Side-chain changes in a minibinder against LicT

A helical tyrosine, with leucine, isoleucine and histidine side chains nearby, marks this site on the transcription antiterminator LicT from Dorea. All structures and outcomes here were computed, so statements about binding describe modelled interface quality and were never tested by experiment.

Target sequence, possibly a single domain: MHIVSAELGNGSNVDVNKITKLINAVLQIVRIHFKIEFNEKSISYERFLTHLKFFATRVFDNTIYQDSMQEIYKVLIEENEYAYSGVRKIVEYIEKQYSYKLTIDERLYLLIHIKRILDEQSE

Starting binder, 69 residues: SRQERLIELTRRTIRQARRMRRGARRRFASLEAAGAPRGEIEKARDRVRFLTMLIEALELHLEELEAAQ

This is the structural model for those sequences.
Amino acid sequence: MHIVSAELGNGSNVDVNKITKLINAVLQIVRIHFKIEFNEKSISYERFLTHLKFFATRVFDNTIYQDSMQEIYKVLIEENEYAYSGVRKIVEYIEKQYSYKLTIDERLYLLIHIKRILDEQSE
Amino acid sequence: SRQERLIELTRRTIRQARRMRRGARRRFASLEAAGAPRGEIEKARDRVRFLTMLIEALELHLEELEAAQ
């Protein structure tokens, strides 16, 4: 296991597999935590997936951007406590599994998308 | 009202994110023109893409807030 991961360290095939694994883990956290099934044909799901692909790239690239959206994030976590509970589980998973601390802007993006997915479930 | 303050905060945040994206786009173009290392160019492109997605999410959130008025 360790040797294969280290020997494949670069290349699109290795990055794709790691990205896919991370994305699937996040999707499973959402499904299990909120007890929902995704509408995989919805625009909201497609946008969430596209974002997760770029987010996963940053996790493995260890690219850090300066946080800039603190004001709206603080308001929205209070306005959306249920969705925020899912964001927290994702944050904890990524930090533990990949040693990556999501920025405020990344958490904000997750919060908005999770809220939209949950709102569509309550339709 | 609280709803109106949230709408205004969201609009301000979108303007801020758009300014950040303009800067990120200029950085991406500058790195491409300079022939920077591919990894640096890719990181700059990913920043533009991330800000684009964040702006889109905020715009949809704003639409929901305005519809609830």

The binder met the target with two helices. Each variant was made from the current lead, initially the starting binder, and compared with it. All changes were in the binder.

1. Met53 to Leu, in helix 2, was predicted to be deleterious. Methionine had rested against target His51, Phe54 and Tyr109, whereas the variant could not be placed reliably. A shorter, branched side chain may fit these rings poorly.

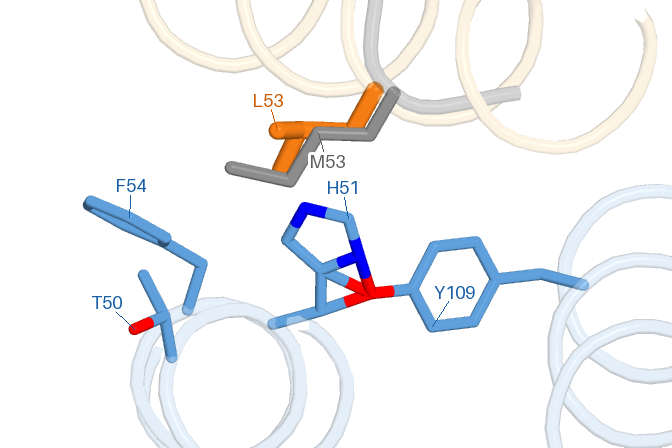
Met53 to Leu, with the old side chain in gray, the new one in orange and target Thr50, His51, Phe54 and Tyr109 in blue. Here and below, any dashes link polar atoms that lie close in one sampled model; a bond that most other predictions lack is treated as absent in the text.

2. Lys43 to Arg, in helix 2, lowered predicted affinity. Lysine had contacted target Asp61 and made a backbone hydrogen bond to Tyr65, while arginine only grazed target Thr63. Keeping the charge did not preserve those interactions, and a new contact between binder Phe50 and target Arg58 apparently failed to compensate.

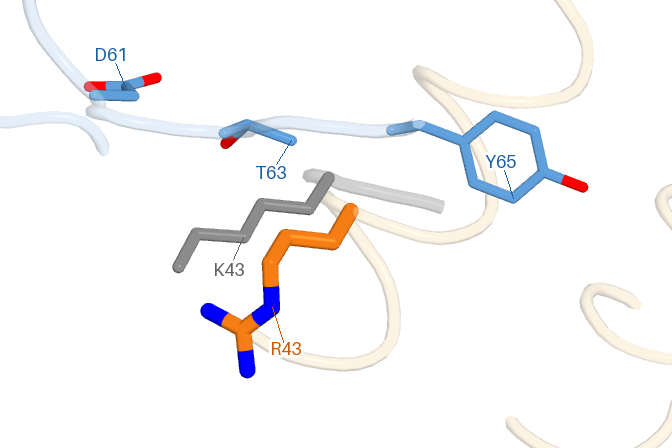
Lys43 to Arg, with target Asp61, Thr63 and Tyr65.

3. Leu9 to Lys, in helix 1, made binding less likely, by the model. Leucine had covered target Glu71, Ile72 and Val75, and no dependable complex emerged with lysine. Burying a charge on this largely nonpolar patch was probably costly, even beside a glutamate.

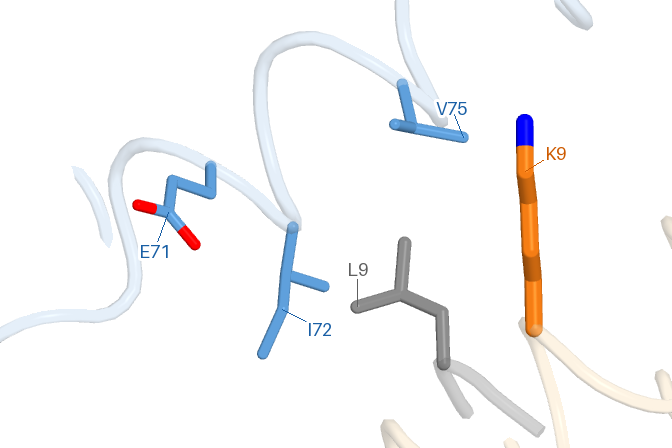
Leu9 to Lys, with target Glu71, Ile72 and Val75.

4. Asp46 to Tyr and Ala57 to Met, both in helix 2, were together expected to give a weaker binder. Aspartate had brushed target Phe54 and Thr57, and alanine had nestled against target Tyr109, Ile112 and His113. The variant's placement was uncertain. Crowding at position 57 was plausible, but neither change was tested alone.

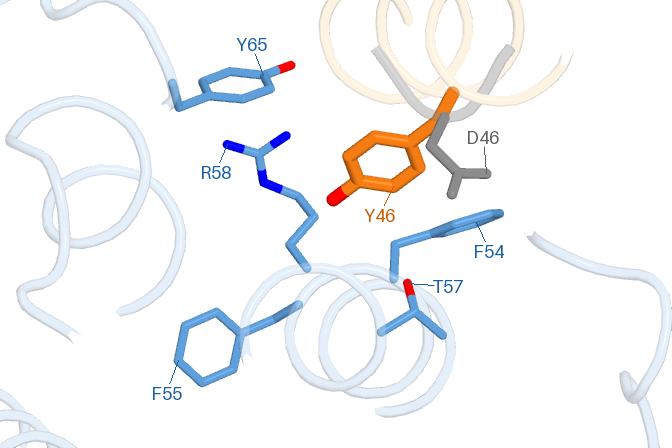
Asp46 to Tyr, with target Phe54, Phe55, Thr57, Arg58 and Tyr65.

5. Met53 to Asp was predicted to destabilize the complex. Aspartate lost target His51 and Phe54 and hardly reached Tyr109, suggesting that a short, charged group suited this aromatic surface poorly. Binder Lys43 did gain a salt bridge to target Asp61.

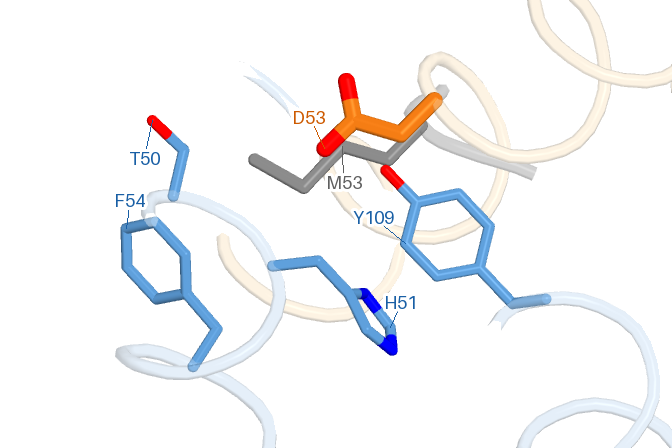
Met53 to Asp, with target His51, Phe54 and Tyr109.

6. Arg47 to His, in helix 2, was predicted to be beneficial, and the variant became the current lead. Arginine had lain on target Tyr65, close to the positive charge of target Arg58. Histidine stayed on the tyrosine and added a backbone hydrogen bond to it. Both that bond and the relief of repulsion may have helped.

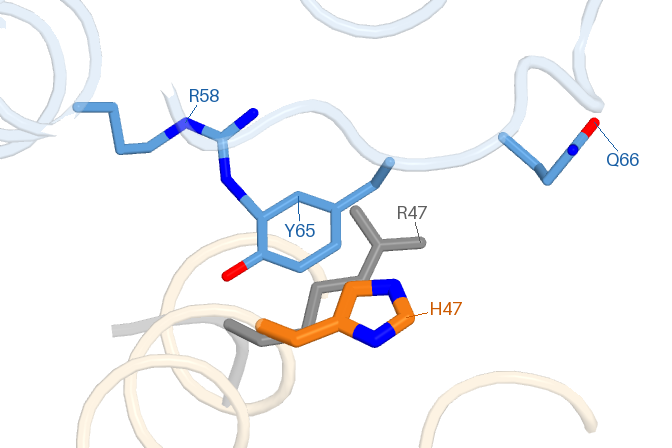
Binder Arg47 to His, with target Arg58, Tyr65 and Gln66.

7. Gln16 to His, in helix 1, gave lower predicted affinity. Contact with target Met69 survived, but the hydrogen bond to the backbone of target Ser68 vanished, as did the one between binder His47 and target Tyr65. The rigid ring perhaps could not mimic the flexible amide.

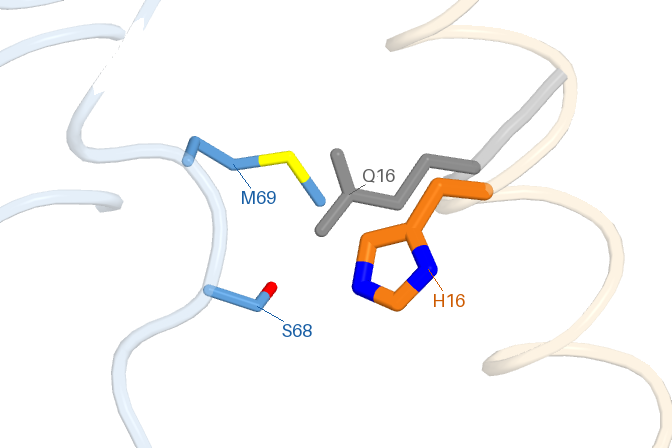
Gln16 to His, with target Ser68 and Met69.

8. Thr10 to Phe, in helix 1, was expected to weaken binding. The ring kept threonine's contact with target Ile72 and also reached Leu76. However, binder His61 lost target Leu76 and binder Gln16 lost target Met69, so the added bulk seemed to displace existing packing.

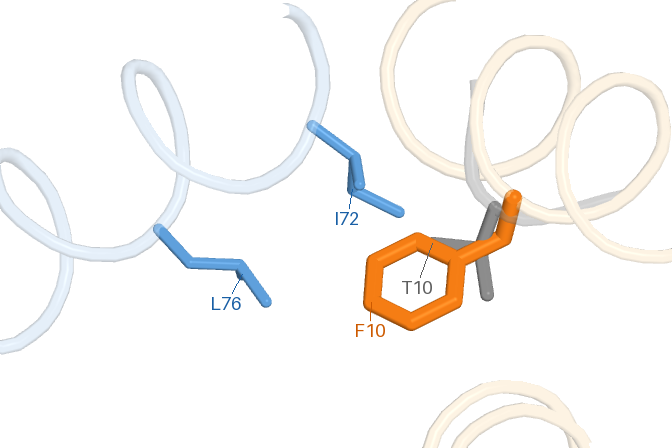
Thr10 to Phe, with target Ile72 and Leu76.

9. Met53 to Asn was predicted to be deleterious. Of the three target rings, asparagine retained only Tyr109, and binder His47 lost its backbone hydrogen bond to target Tyr65. Since this neutral residue also fared poorly, insufficient reach seemed a better explanation at position 53 than charge alone.

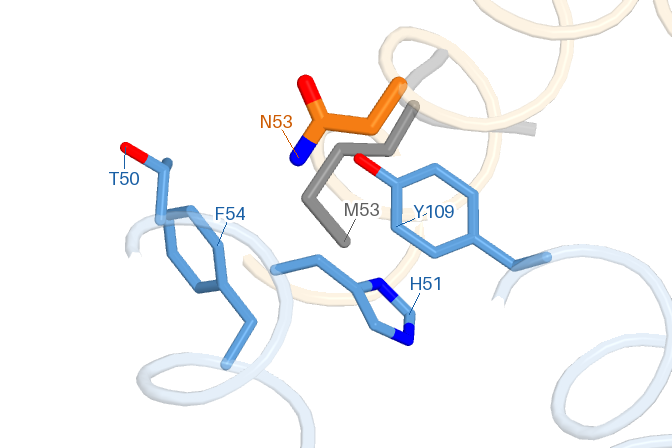
Met53 to Asn, with target His51, Phe54 and Tyr109.

10. Glu64 to Asp, late in helix 2, was predicted to stabilize the complex and was kept. The salt bridge moved from target Lys115 to Arg116, while the like charge of target Asp119 remained close. The shorter acid may have formed a better-placed ion pair.

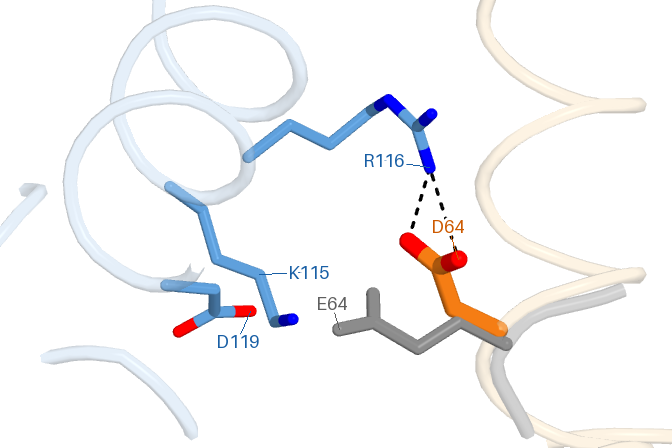
Glu64 to Asp, with target Lys115, Arg116 and Asp119.

11. Phe50 to Asn, in helix 2, left the variant less likely to bind, by the model. In the current lead, the ring spanned target Arg58, Tyr65, Asp105 and Glu106. Asparagine touched only Arg58, suggesting that broad coverage mattered more than polarity, even among charged neighbours.

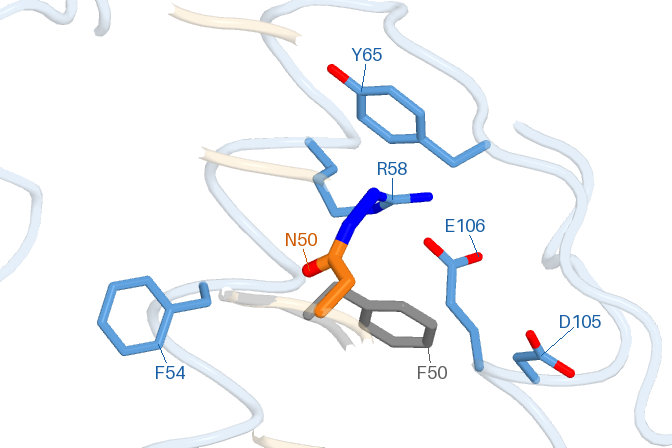
Phe50 to Asn, with target Arg58, Tyr65, Asp105 and Glu106.

12. Arg12 to Asn, in helix 1, was predicted to be neutral and was not adopted. The salt bridge to target Glu71 disappeared, and asparagine found no lasting partner. That pair probably contributed little, as is common when water competes for charged groups.

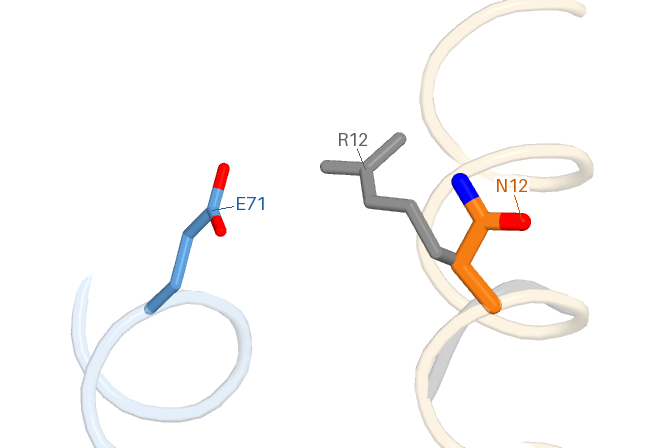
Arg12 to Asn, with target Glu71.

13. Thr13 to Ser, in helix 1, raised predicted affinity and was carried forward. Threonine had touched target Met69 and Ile72, whereas serine touched only Ile72. The contacts alone did not explain the gain, though removing a methyl group may have eased a tight fit.

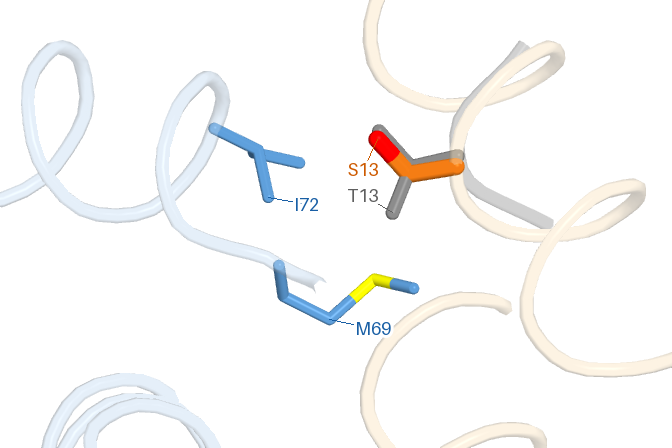
Thr13 to Ser, with target Met69 and Ile72.

14. Ala44 to Glu and Leu58 to Tyr, both in helix 2, were jointly predicted to destabilize the complex. Position 44 had no persistent target contact in either form. Tyrosine met target Ile112 as leucine had, but binder Thr10 lost target Ile72. The larger ring might have shifted the helices, although the two effects could not be separated.

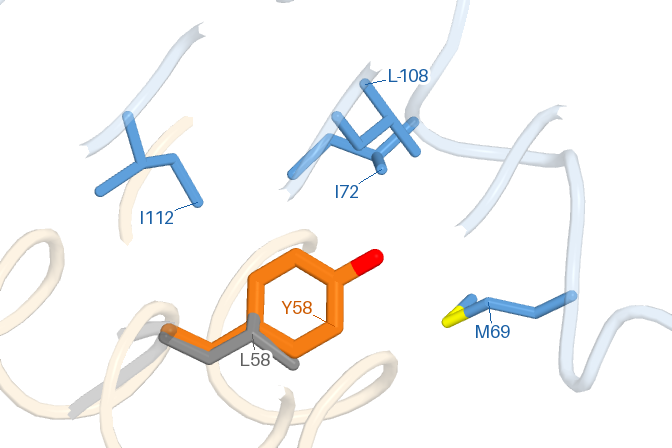
Leu58 to Tyr, with target Met69, Ile72, Leu108 and Ile112.

15. Met20 to Glu in helix 1 and Met53 to Gln in helix 2 were expected to give a stronger binder, and both were kept. Position 20 only skimmed the target before and after. Met53 had contacted target His51 and Phe54 in the current lead, while glutamine lay against His51 and Tyr109 and hydrogen-bonded to His51. Binder Asp46 gained packing and a salt bridge with target Arg58, hydrogen-bonded to Tyr65 and escaped the like charge of Asp61. Binder Phe50 lost target Arg58. Glutamine plausibly combined methionine's reach with a useful polar tip, but neither change could be credited alone.

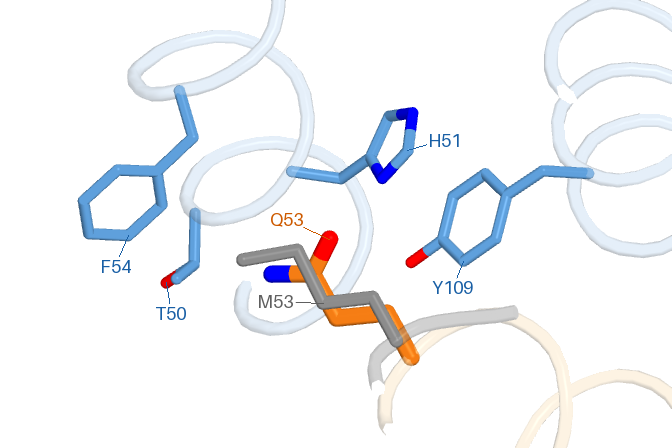
Met53 to Gln, with target His51, Phe54 and Tyr109.

16. Arg49 to Gln and Leu60 to Phe, both in helix 2, lowered predicted affinity. Position 49 stayed against target Phe54. Leucine had contacted target Arg47 and Arg116, but phenylalanine kept only Arg116. Binder Asp64 lost its salt bridge to that arginine and came near target Asp119, and binder Asp46 lost its packing against target Arg58. Either change could have caused these disturbances.

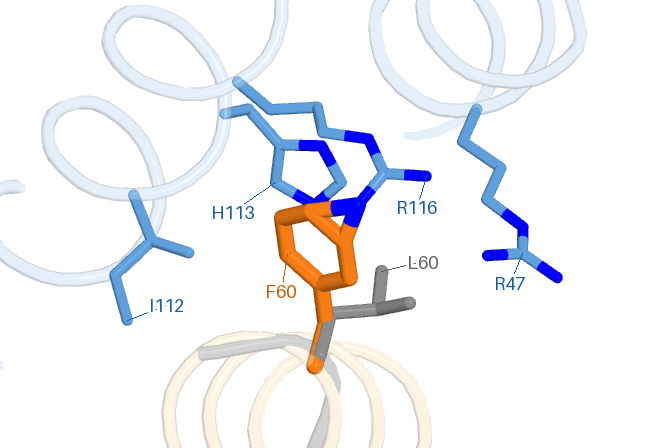
Leu60 to Phe, with target Arg47, Ile112, His113 and Arg116.

17. Ser13 to Val was predicted to be deleterious. Valine kept target Ile72 and restored the contact with Met69. Threonine and valine both touched that methionine and both trailed serine, suggesting that a branch close to the backbone crowded this spot.

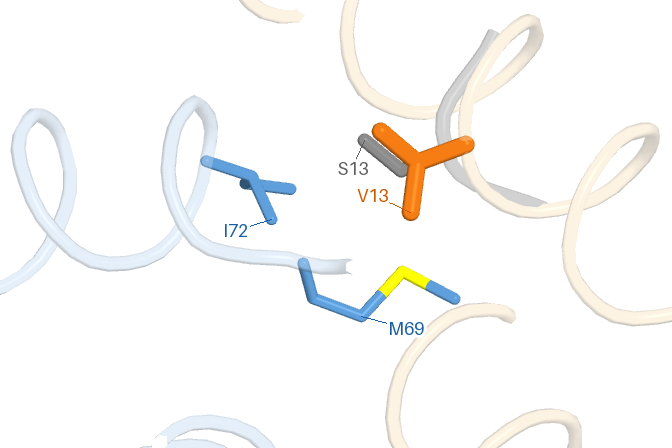
Ser13 to Val, with target Met69 and Ile72.

The best design overall was variant 15, which carried Thr13 to Ser, Met20 to Glu, Arg47 to His, Met53 to Gln and Glu64 to Asp. It was predicted to be a far better binder than the start, and its interface was modelled with confidence.

Final sequence: SRQERLIELTRRSIRQARRERRGARRRFASLEAAGAPRGEIEKARDHVRFLTQLIEALELHLEDLEAAQ

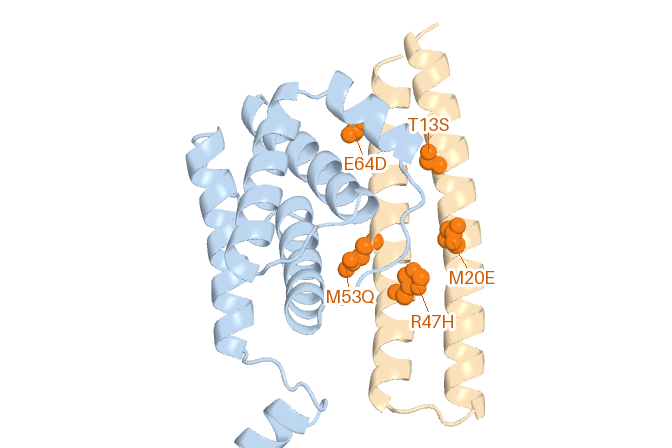
The final complex, with the target in pale blue, the binder in pale orange and side chains that differ from the start as orange spheres.

The predictions favored an interface carried mainly by binder helix 2. Its core had a broad ring at position 50, with nonpolar Leu54, Ala57 and Leu58 over target Leu108, Tyr109 and Ile112. Position 53 suited a long, unbranched side chain reaching target His51, either methionine or glutamine, the latter tested only alongside Glu20. Around this core, the preferred design placed Lys43 and His47 by target Tyr65, Asp46 by target Arg58 and Asp64 by target Arg116. On helix 1, the models favored nonpolar Leu9, modestly sized Thr10 and small Ser13 against target Ile72, and glutamine over histidine at position 16. The salt bridge from binder Arg12 appeared dispensable.

The predictions argued against a positive charge at binder positions 9 and 47, arginine at 43, a bulky ring at 10, branching at 13, a small polar residue at 50 and shorter side chains at 53. Larger residues at 46, 57, 58 and 60 also looked unfavorable, though that evidence came only from paired changes.